A binder for this site has to cover a patch of aromatic and aliphatic side chains while accommodating the glutamates and lysines beside it, so nonpolar packing and charges of both signs must be handled on one surface. The target is an AraC-type DNA-binding protein from Bacillota, possibly a single domain of it, and the binder is a helical minibinder of 66 residues.

Target sequence: MNEYTYRQLAIARDILLSNLENSPSLLELSRAISINDCTLKKGFKALYGNTVYGFIREQRLEKAYKLLVVNNCSVTQSAHAVGYNNLSHFARSFREKFGVSPGTLVSH

Starting binder sequence: SPEVRRTQRLVAYTKIGIASLEAERDALRASPDPNGPATQKRIAEIEGNLRALRKLLRAFEAQLAQ

Structure prediction before any mutation:
Amino acid sequence: MNEYTYRQLAIARDILLSNLENSPSLLELSRAISINDCTLKKGFKALYGNTVYGFIREQRLEKAYKLLVVNNCSVTQSAHAVGYNNLSHFARSFREKFGVSPGTLVSH
Amino acid sequence: SPEVRRTQRLVAYTKIGIASLEAERDALRASPDPNGPATQKRIAEIEGNLRALRKLLRAFEAQLAQ
């Protein structure tokens, strides 16, 4: 992987981290960093060990954990803040990752 | 590794949450009406949350020890 591609993939990661609630499409991301879709997919997985979608999912769930535990946000607030529109899907994904439902971590 | 760093952050978040809930519980116990029904209900909620967070903290710390 050349130096330009490494730098552009780091920019892609930063764009994703800054836009977790409303993540760009792969096409929008590839255009923003001036790398074609194939190079983005392969390079991102090679450099970060996960697909672009998988990376977004992991970051959303970590941020949701922080919102629930540190910031005392509700399940609904936390899900919406990280881009989940379906609370049942959020709760399932969260439990898959952490082994408990997000409601368990909220004081009533 | 990225996974180790993520788990370290989860440990830090969990410790912050525990400390915050312990401080609230201690303040409620020192309040003018600590045996009031609303106060006791909140303390019970806090203690349930503390139990869940302490369990998670042990799990995350076990992951880091591997």

Every structure and every effect on binding described here is computed by a predictive model, not measured.

On the starting binder's first helix, R6 and R9 form salt bridges with target E62, L10 lies against target Y65 and F98, and Y13 covers target Y65, K66 and V70. Binder T14 hydrogen-bonds to target Y65, and I16 meets target V70. On the second helix, L53 rests on target V69, L56 on target Y65 and L105, and F60 on target Y65 and F98.

Each candidate is made from, and compared with, the best design so far, called the template. All substitutions are in the binder.

The first candidate, T14L with G17R, is predicted to bind much more weakly. Leucine cannot make the hydrogen bond that T14 gives target Y65. Arginine replaces a glycine that grazes target V69, and in a different pose it hydrogen-bonds to target S34 and the backbone of target R31. Either the lost hydroxyl or the added bulk could dislodge the binder.

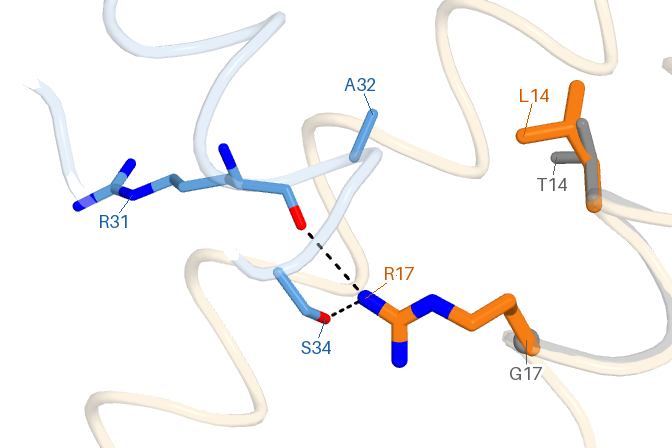
G17R and T14L near target R31, A32 and S34, with the old binder laid onto the new pose, old side chains in gray, new ones in orange and target residues in blue. In every panel, a dashed line is a polar contact in that particular model; some don't hold up in repeat predictions, and the text doesn't count them.

Pairing R6K with F60M is computed to be strongly unfavorable. The salt bridge from position 6 moves from target E62 to E58, and the lysine sits near the like charge of target K97. Binder M60 still reaches target Y65 but loses F98. Both charge repulsion and reduced aromatic packing are plausible costs.

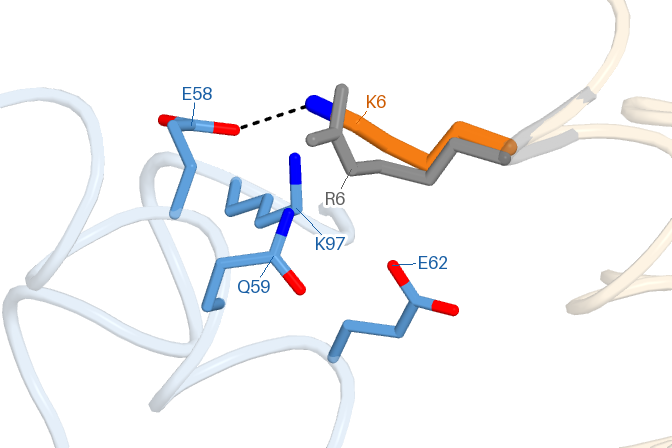
R6K beside target E58, Q59, E62 and K97.

With R6K and L53A, the binder is predicted to bind far worse. K6 again bridges to target E58 close to target K97, this time also leaning on target E62. Alanine appears too short to keep the leucine's contact with target V69. Lysine is common to both candidates, though neither isolates its effect.

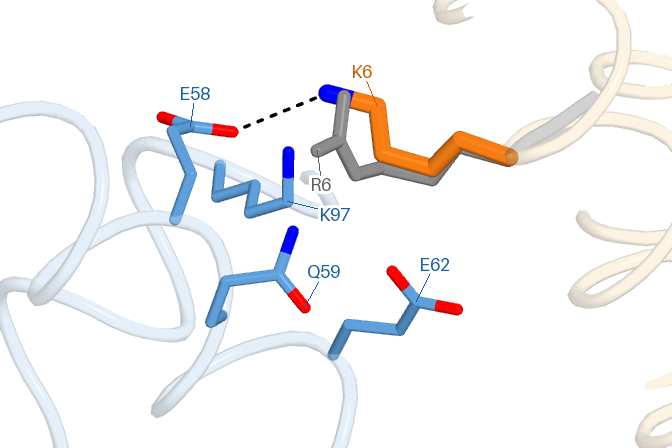
Target E58, Q59, E62 and K97 around the R6K substitution.

The candidate carrying R42K and L53F is predicted to bind more tightly. Phenylalanine keeps the contact with target V69 and extends to L105, while position 42 only trades a glancing contact with target S107 for one with H108. The wider nonpolar coverage is the likelier explanation, but the two changes are not separated. Both enter the template.

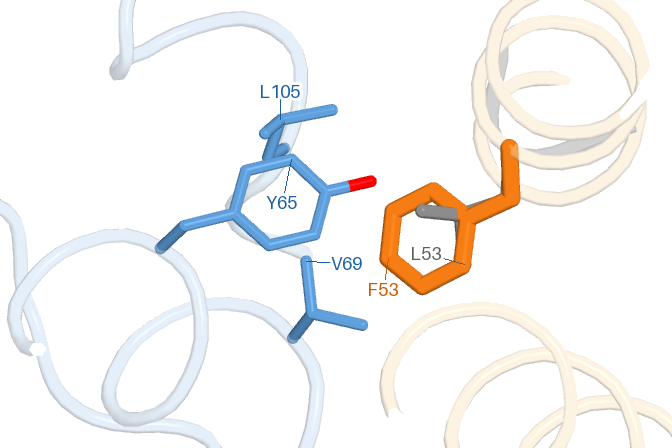
L53F with target Y65, V69 and L105.

I16Y together with F60Y is computed to be highly unfavorable. The model cannot place this binder reliably, so its new contacts are unknown. In the template, I16 sits on target V70 and F60 on target Y65 and F98. A bulky ring at the first site or an extra hydroxyl at the second may fit these nonpolar surfaces poorly.

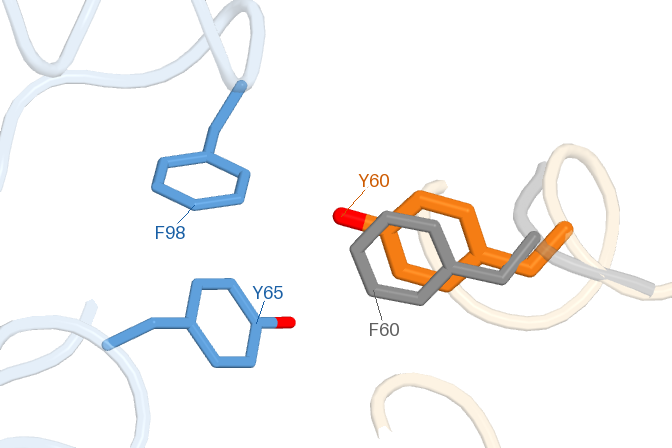
F60Y with target Y65 and F98.

Combining T14N and I16V gives a candidate predicted to bind much worse, with no dependable pose. Asparagine is polar, but its geometry may not reproduce the threonine's hydrogen bond to target Y65. Valine offers target V70 one carbon less than isoleucine does, which could loosen the packing.

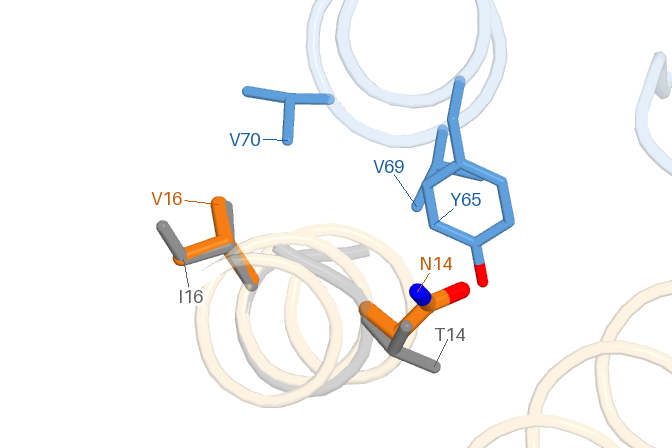
T14N and I16V laid onto the earlier pose, by target Y65, V69 and V70.

K42R plus L56D is predicted to bind far more weakly. Binder L56 lies against target Y65, V100 and L105, where burying a carboxylate would probably be costly. The binder relocates, with D56 hydrogen-bonding to the side chain and backbone of target T76. Position 42 leaves target H108 and ends up near the like charge of target R92.

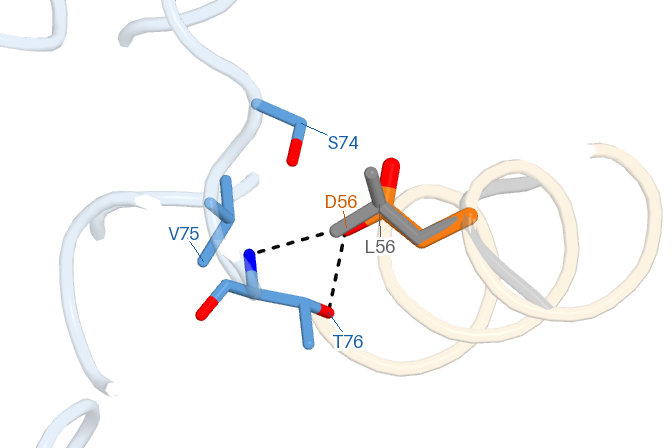
L56D by target S74, V75 and T76, with the old binder laid onto the new pose.

Pairing R6M with N49T is computed to be favorable. Methionine gives up the salt bridge to target E62 and lies along E58 and E62 instead. Threonine loses the asparagine's hydrogen bonds to target S107 and the V106 backbone, and only skims target residues 104 to 107. The lost polar bonds do not explain a gain, though packing without a positive charge near target K97 may help. Both substitutions join the template.

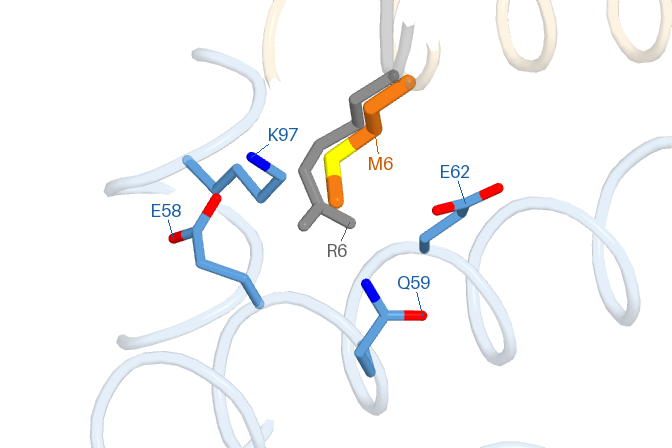
R6M among target E58, Q59, E62 and K97.

With A52F and F60S, the candidate is predicted to bind much more weakly. Serine removes the ring that meets target Y65 and F98 and finds no lasting partner. Position 52, formerly just brushing target T104 and L105, rests on target S34 in a changed pose. Loss of one ring or crowding by the other could be responsible.

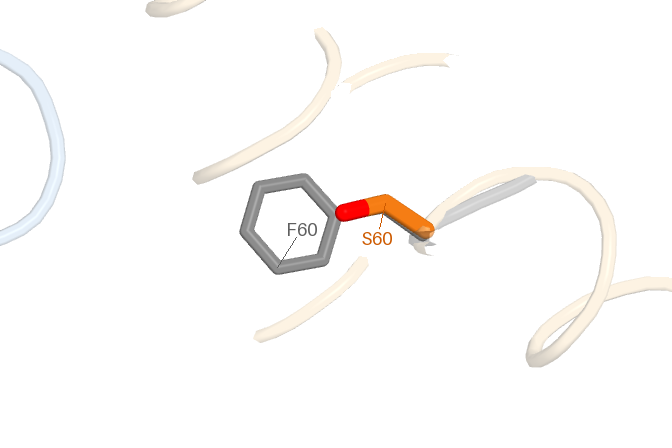
F60S, with the old binder laid onto the new pose and no target residue near enough to draw.

The combination of L10Y and Y13R is computed to be very unfavorable, and its placement is uncertain. Tyrosine may be too large for the leucine's space against target Y65 and F98. Arginine replaces a ring that, in this template, hydrogen-bonds to target E62 and contacts E62, Y65, K66 and V70, and it could bring positive charge close to that lysine.

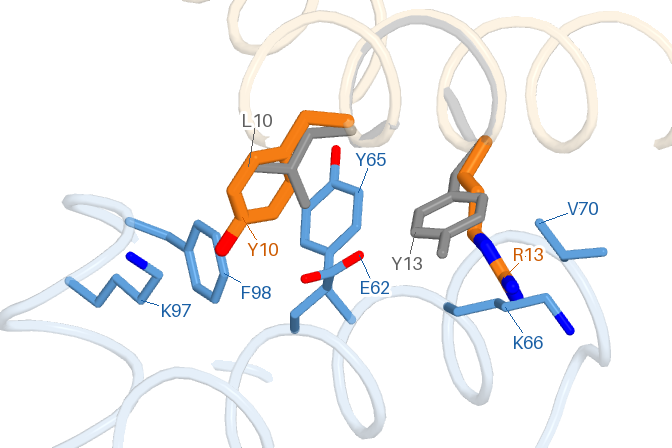
Y13R and L10Y laid onto the earlier pose, with target E62, Y65, K66, V70, K97 and F98.

I46N with F53S is predicted to bind far worse. Serine gives up the phenylalanine's packing on target V69 and L105, and the binder shifts. Position 46, previously without a stable partner, now grazes target R7. Losing the nonpolar contact is the more direct explanation, although asparagine could also destabilize the binder's helix.

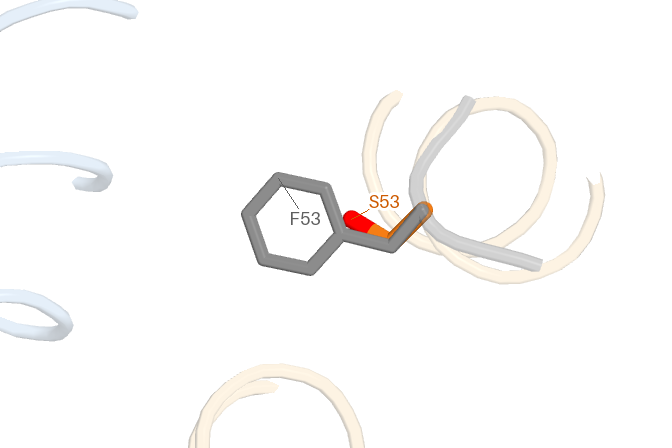
F53S, with the old binder superposed on the new pose and no target residue within drawing range.

The candidate with Y13D and F53L is predicted to bind about as well as the template, which is retained. Aspartate keeps contact with target K66 and V70 but loses E62 and Y65. Leucine holds only target V69, while binder T49 now settles against target L105. That new contact, and perhaps attraction between aspartate and the target lysine, may offset the loss of both rings.

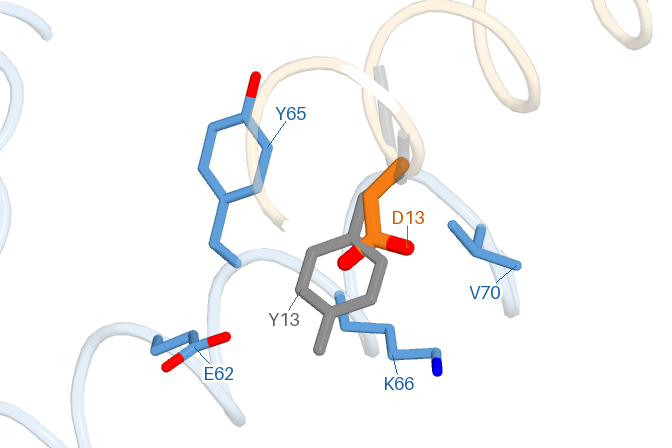
Y13D with target E62, Y65, K66 and V70.

Introducing M6Q and E45I is computed to be strongly unfavorable. Position 6 leaves target E58 and E62 for E28, and position 45 leaves target H108 for faint contacts with target E3 and R7. The methionine's packing or the glutamate's contact with histidine may help hold the original pose, but the contacts do not reveal which.

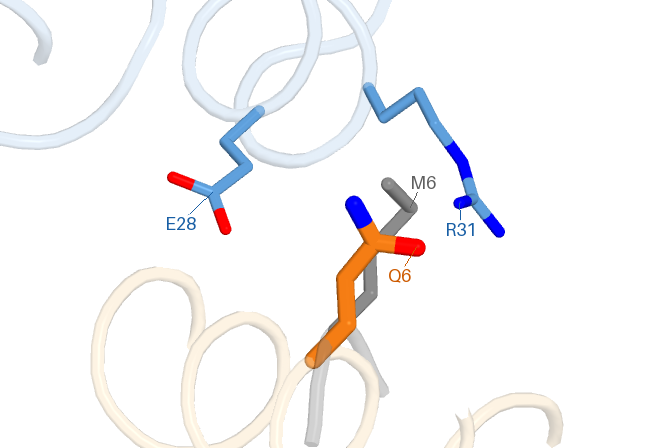
M6Q by target E28 and R31, with the old binder laid onto the new pose.

With L10I and Y13D, the binder is predicted to bind much more weakly, and no trustworthy pose emerges. Because Y13D is tolerated alongside F53L, suspicion falls on L10I, whose branch near the backbone may fit target Y65 and F98 poorly. The backgrounds differ at position 53, however, so this remains an inference.

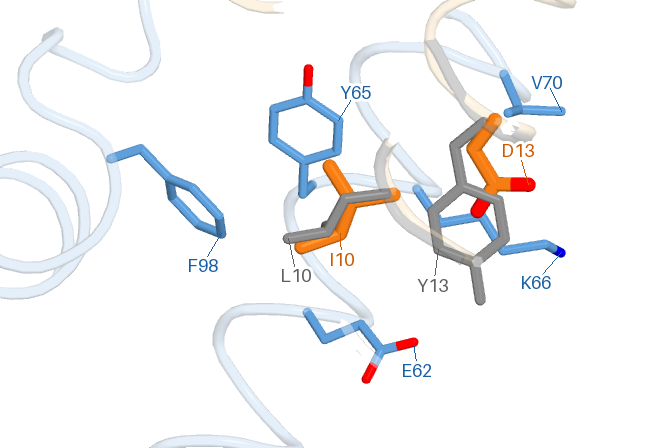
Y13D and L10I laid onto the earlier pose, near target E62, Y65, K66, V70 and F98.

Y13W plus E45D is predicted to bind much worse. Tryptophan still lies on target E62, K66 and V70, but lacks the tyrosine's hydrogen bond to target E62 and its contact with Y65. Binder D45 stays against target H108. Aspartate at position 13 loses those same interactions in a tolerated candidate, so contacts alone do not explain the drop, and the indole's bulk may matter.

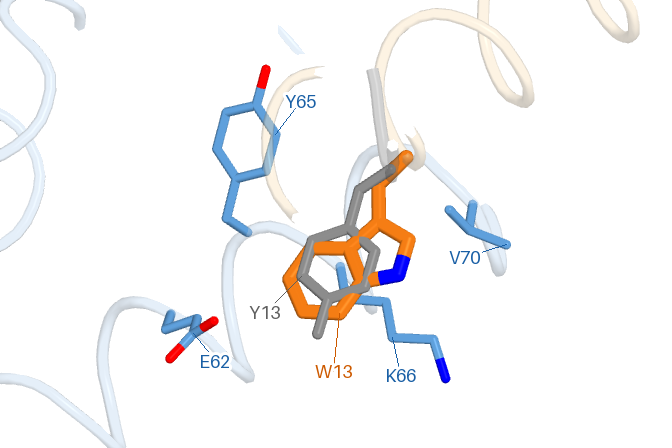
Y13W beside target E62, Y65, K66 and V70.

Combining Y13W with F60Y is computed to be highly unfavorable, leaving the binder without a well-defined position. Both original rings contact target Y65, so enlarging them may disturb packing around it. Each substitution also appears in an earlier unfavorable pair, but neither is tested alone.

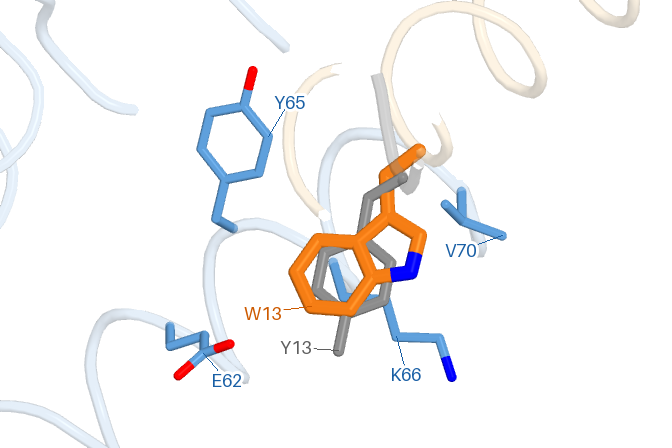
Target E62, Y65, K66 and V70 around Y13W.

The candidate bearing L10I and L56R is predicted to bind more weakly. The template's leucines share target Y65, with L10 also on target F98 and L56 on target L105. In a new pose, I10 meets target E28, R31 and A32, while R56 hydrogen-bonds to the backbone of target A32 and rests on S34. Altered branching or a charge facing the nonpolar patch could drive the move.

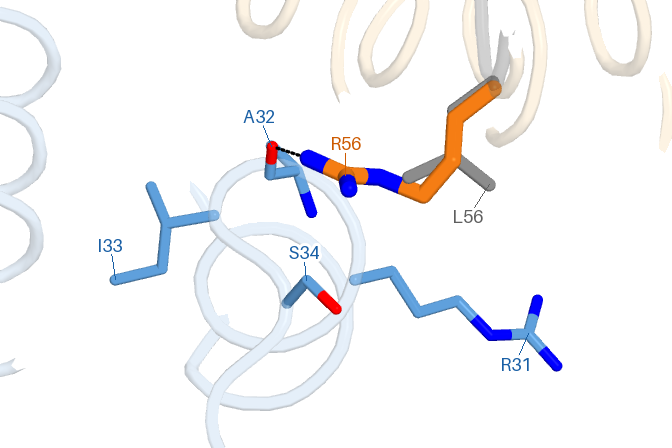
L56R by target R31, A32, I33 and S34, with the old binder laid onto the new pose.

R9L together with L56D is predicted to bind far more weakly, and the model settles on no reliable arrangement. Leucine cannot keep the arginine's salt bridge to target E62, and aspartate puts a charge where L56 covers target Y65 and L105. Either change could be costly.

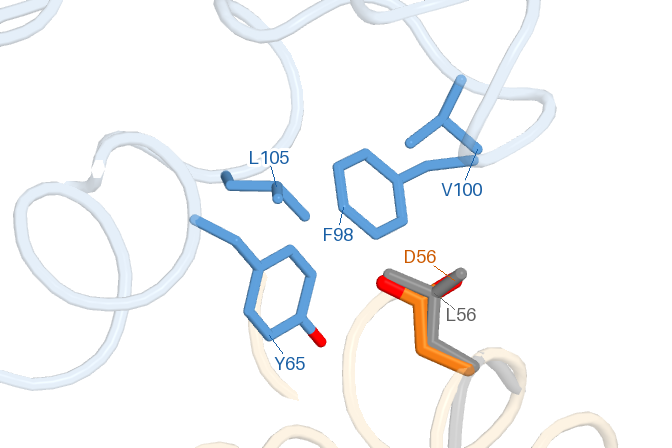
L56D laid onto the earlier pose, with target Y65, F98, V100 and L105.

The best design overall carries R6M, R42K, N49T and L53F. It is predicted to bind far more tightly than the starting binder, and its interface is modelled with confidence.

Final binder sequence: SPEVRMTQRLVAYTKIGIASLEAERDALRASPDPNGPATQKKIAEIEGTLRAFRKLLRAFEAQLAQ

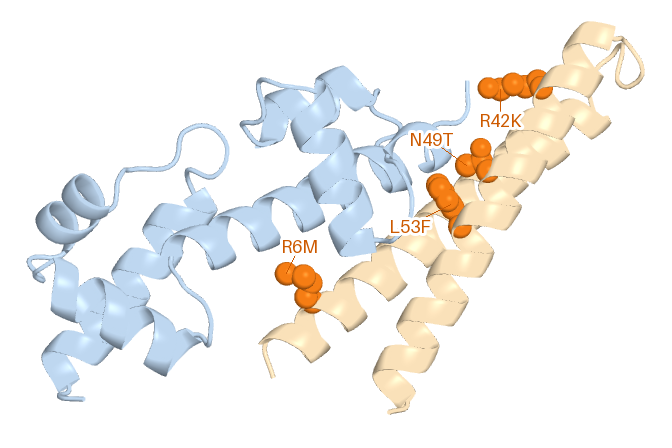
The whole final complex, with the target pale blue, the binder pale orange and side chains that differ from the start as orange spheres.

The predictions favor a continuous nonpolar face over target Y65, V69, V70, F98 and L105. The binder supplies it with leucines at 10 and 56, isoleucine at 16, phenylalanine at 60 and a large hydrophobic residue at 53, where phenylalanine is retained and leucine is tolerated in one pairing. Around this core, they favor binder T14 hydrogen-bonding to target Y65, binder R9 pairing with target E62, and methionine at 6 lying along target E58 and E62. Tyrosine at 13 links the polar and nonpolar regions, though aspartate can stand in when paired with F53L. Binder K42 and E45 sit against target H108 at the edge.

The predictions disfavor candidates with a charge at 56, a small side chain at 53, lysine at 6, or tryptophan or arginine at 13. Even conservative changes at 10, 14, 16 and 60 appear only in candidates predicted to bind worse. Since all substitutions come in pairs, these preferences are inferred, but together they suggest that the core needs the particular shapes of its side chains as well as their general chemistry.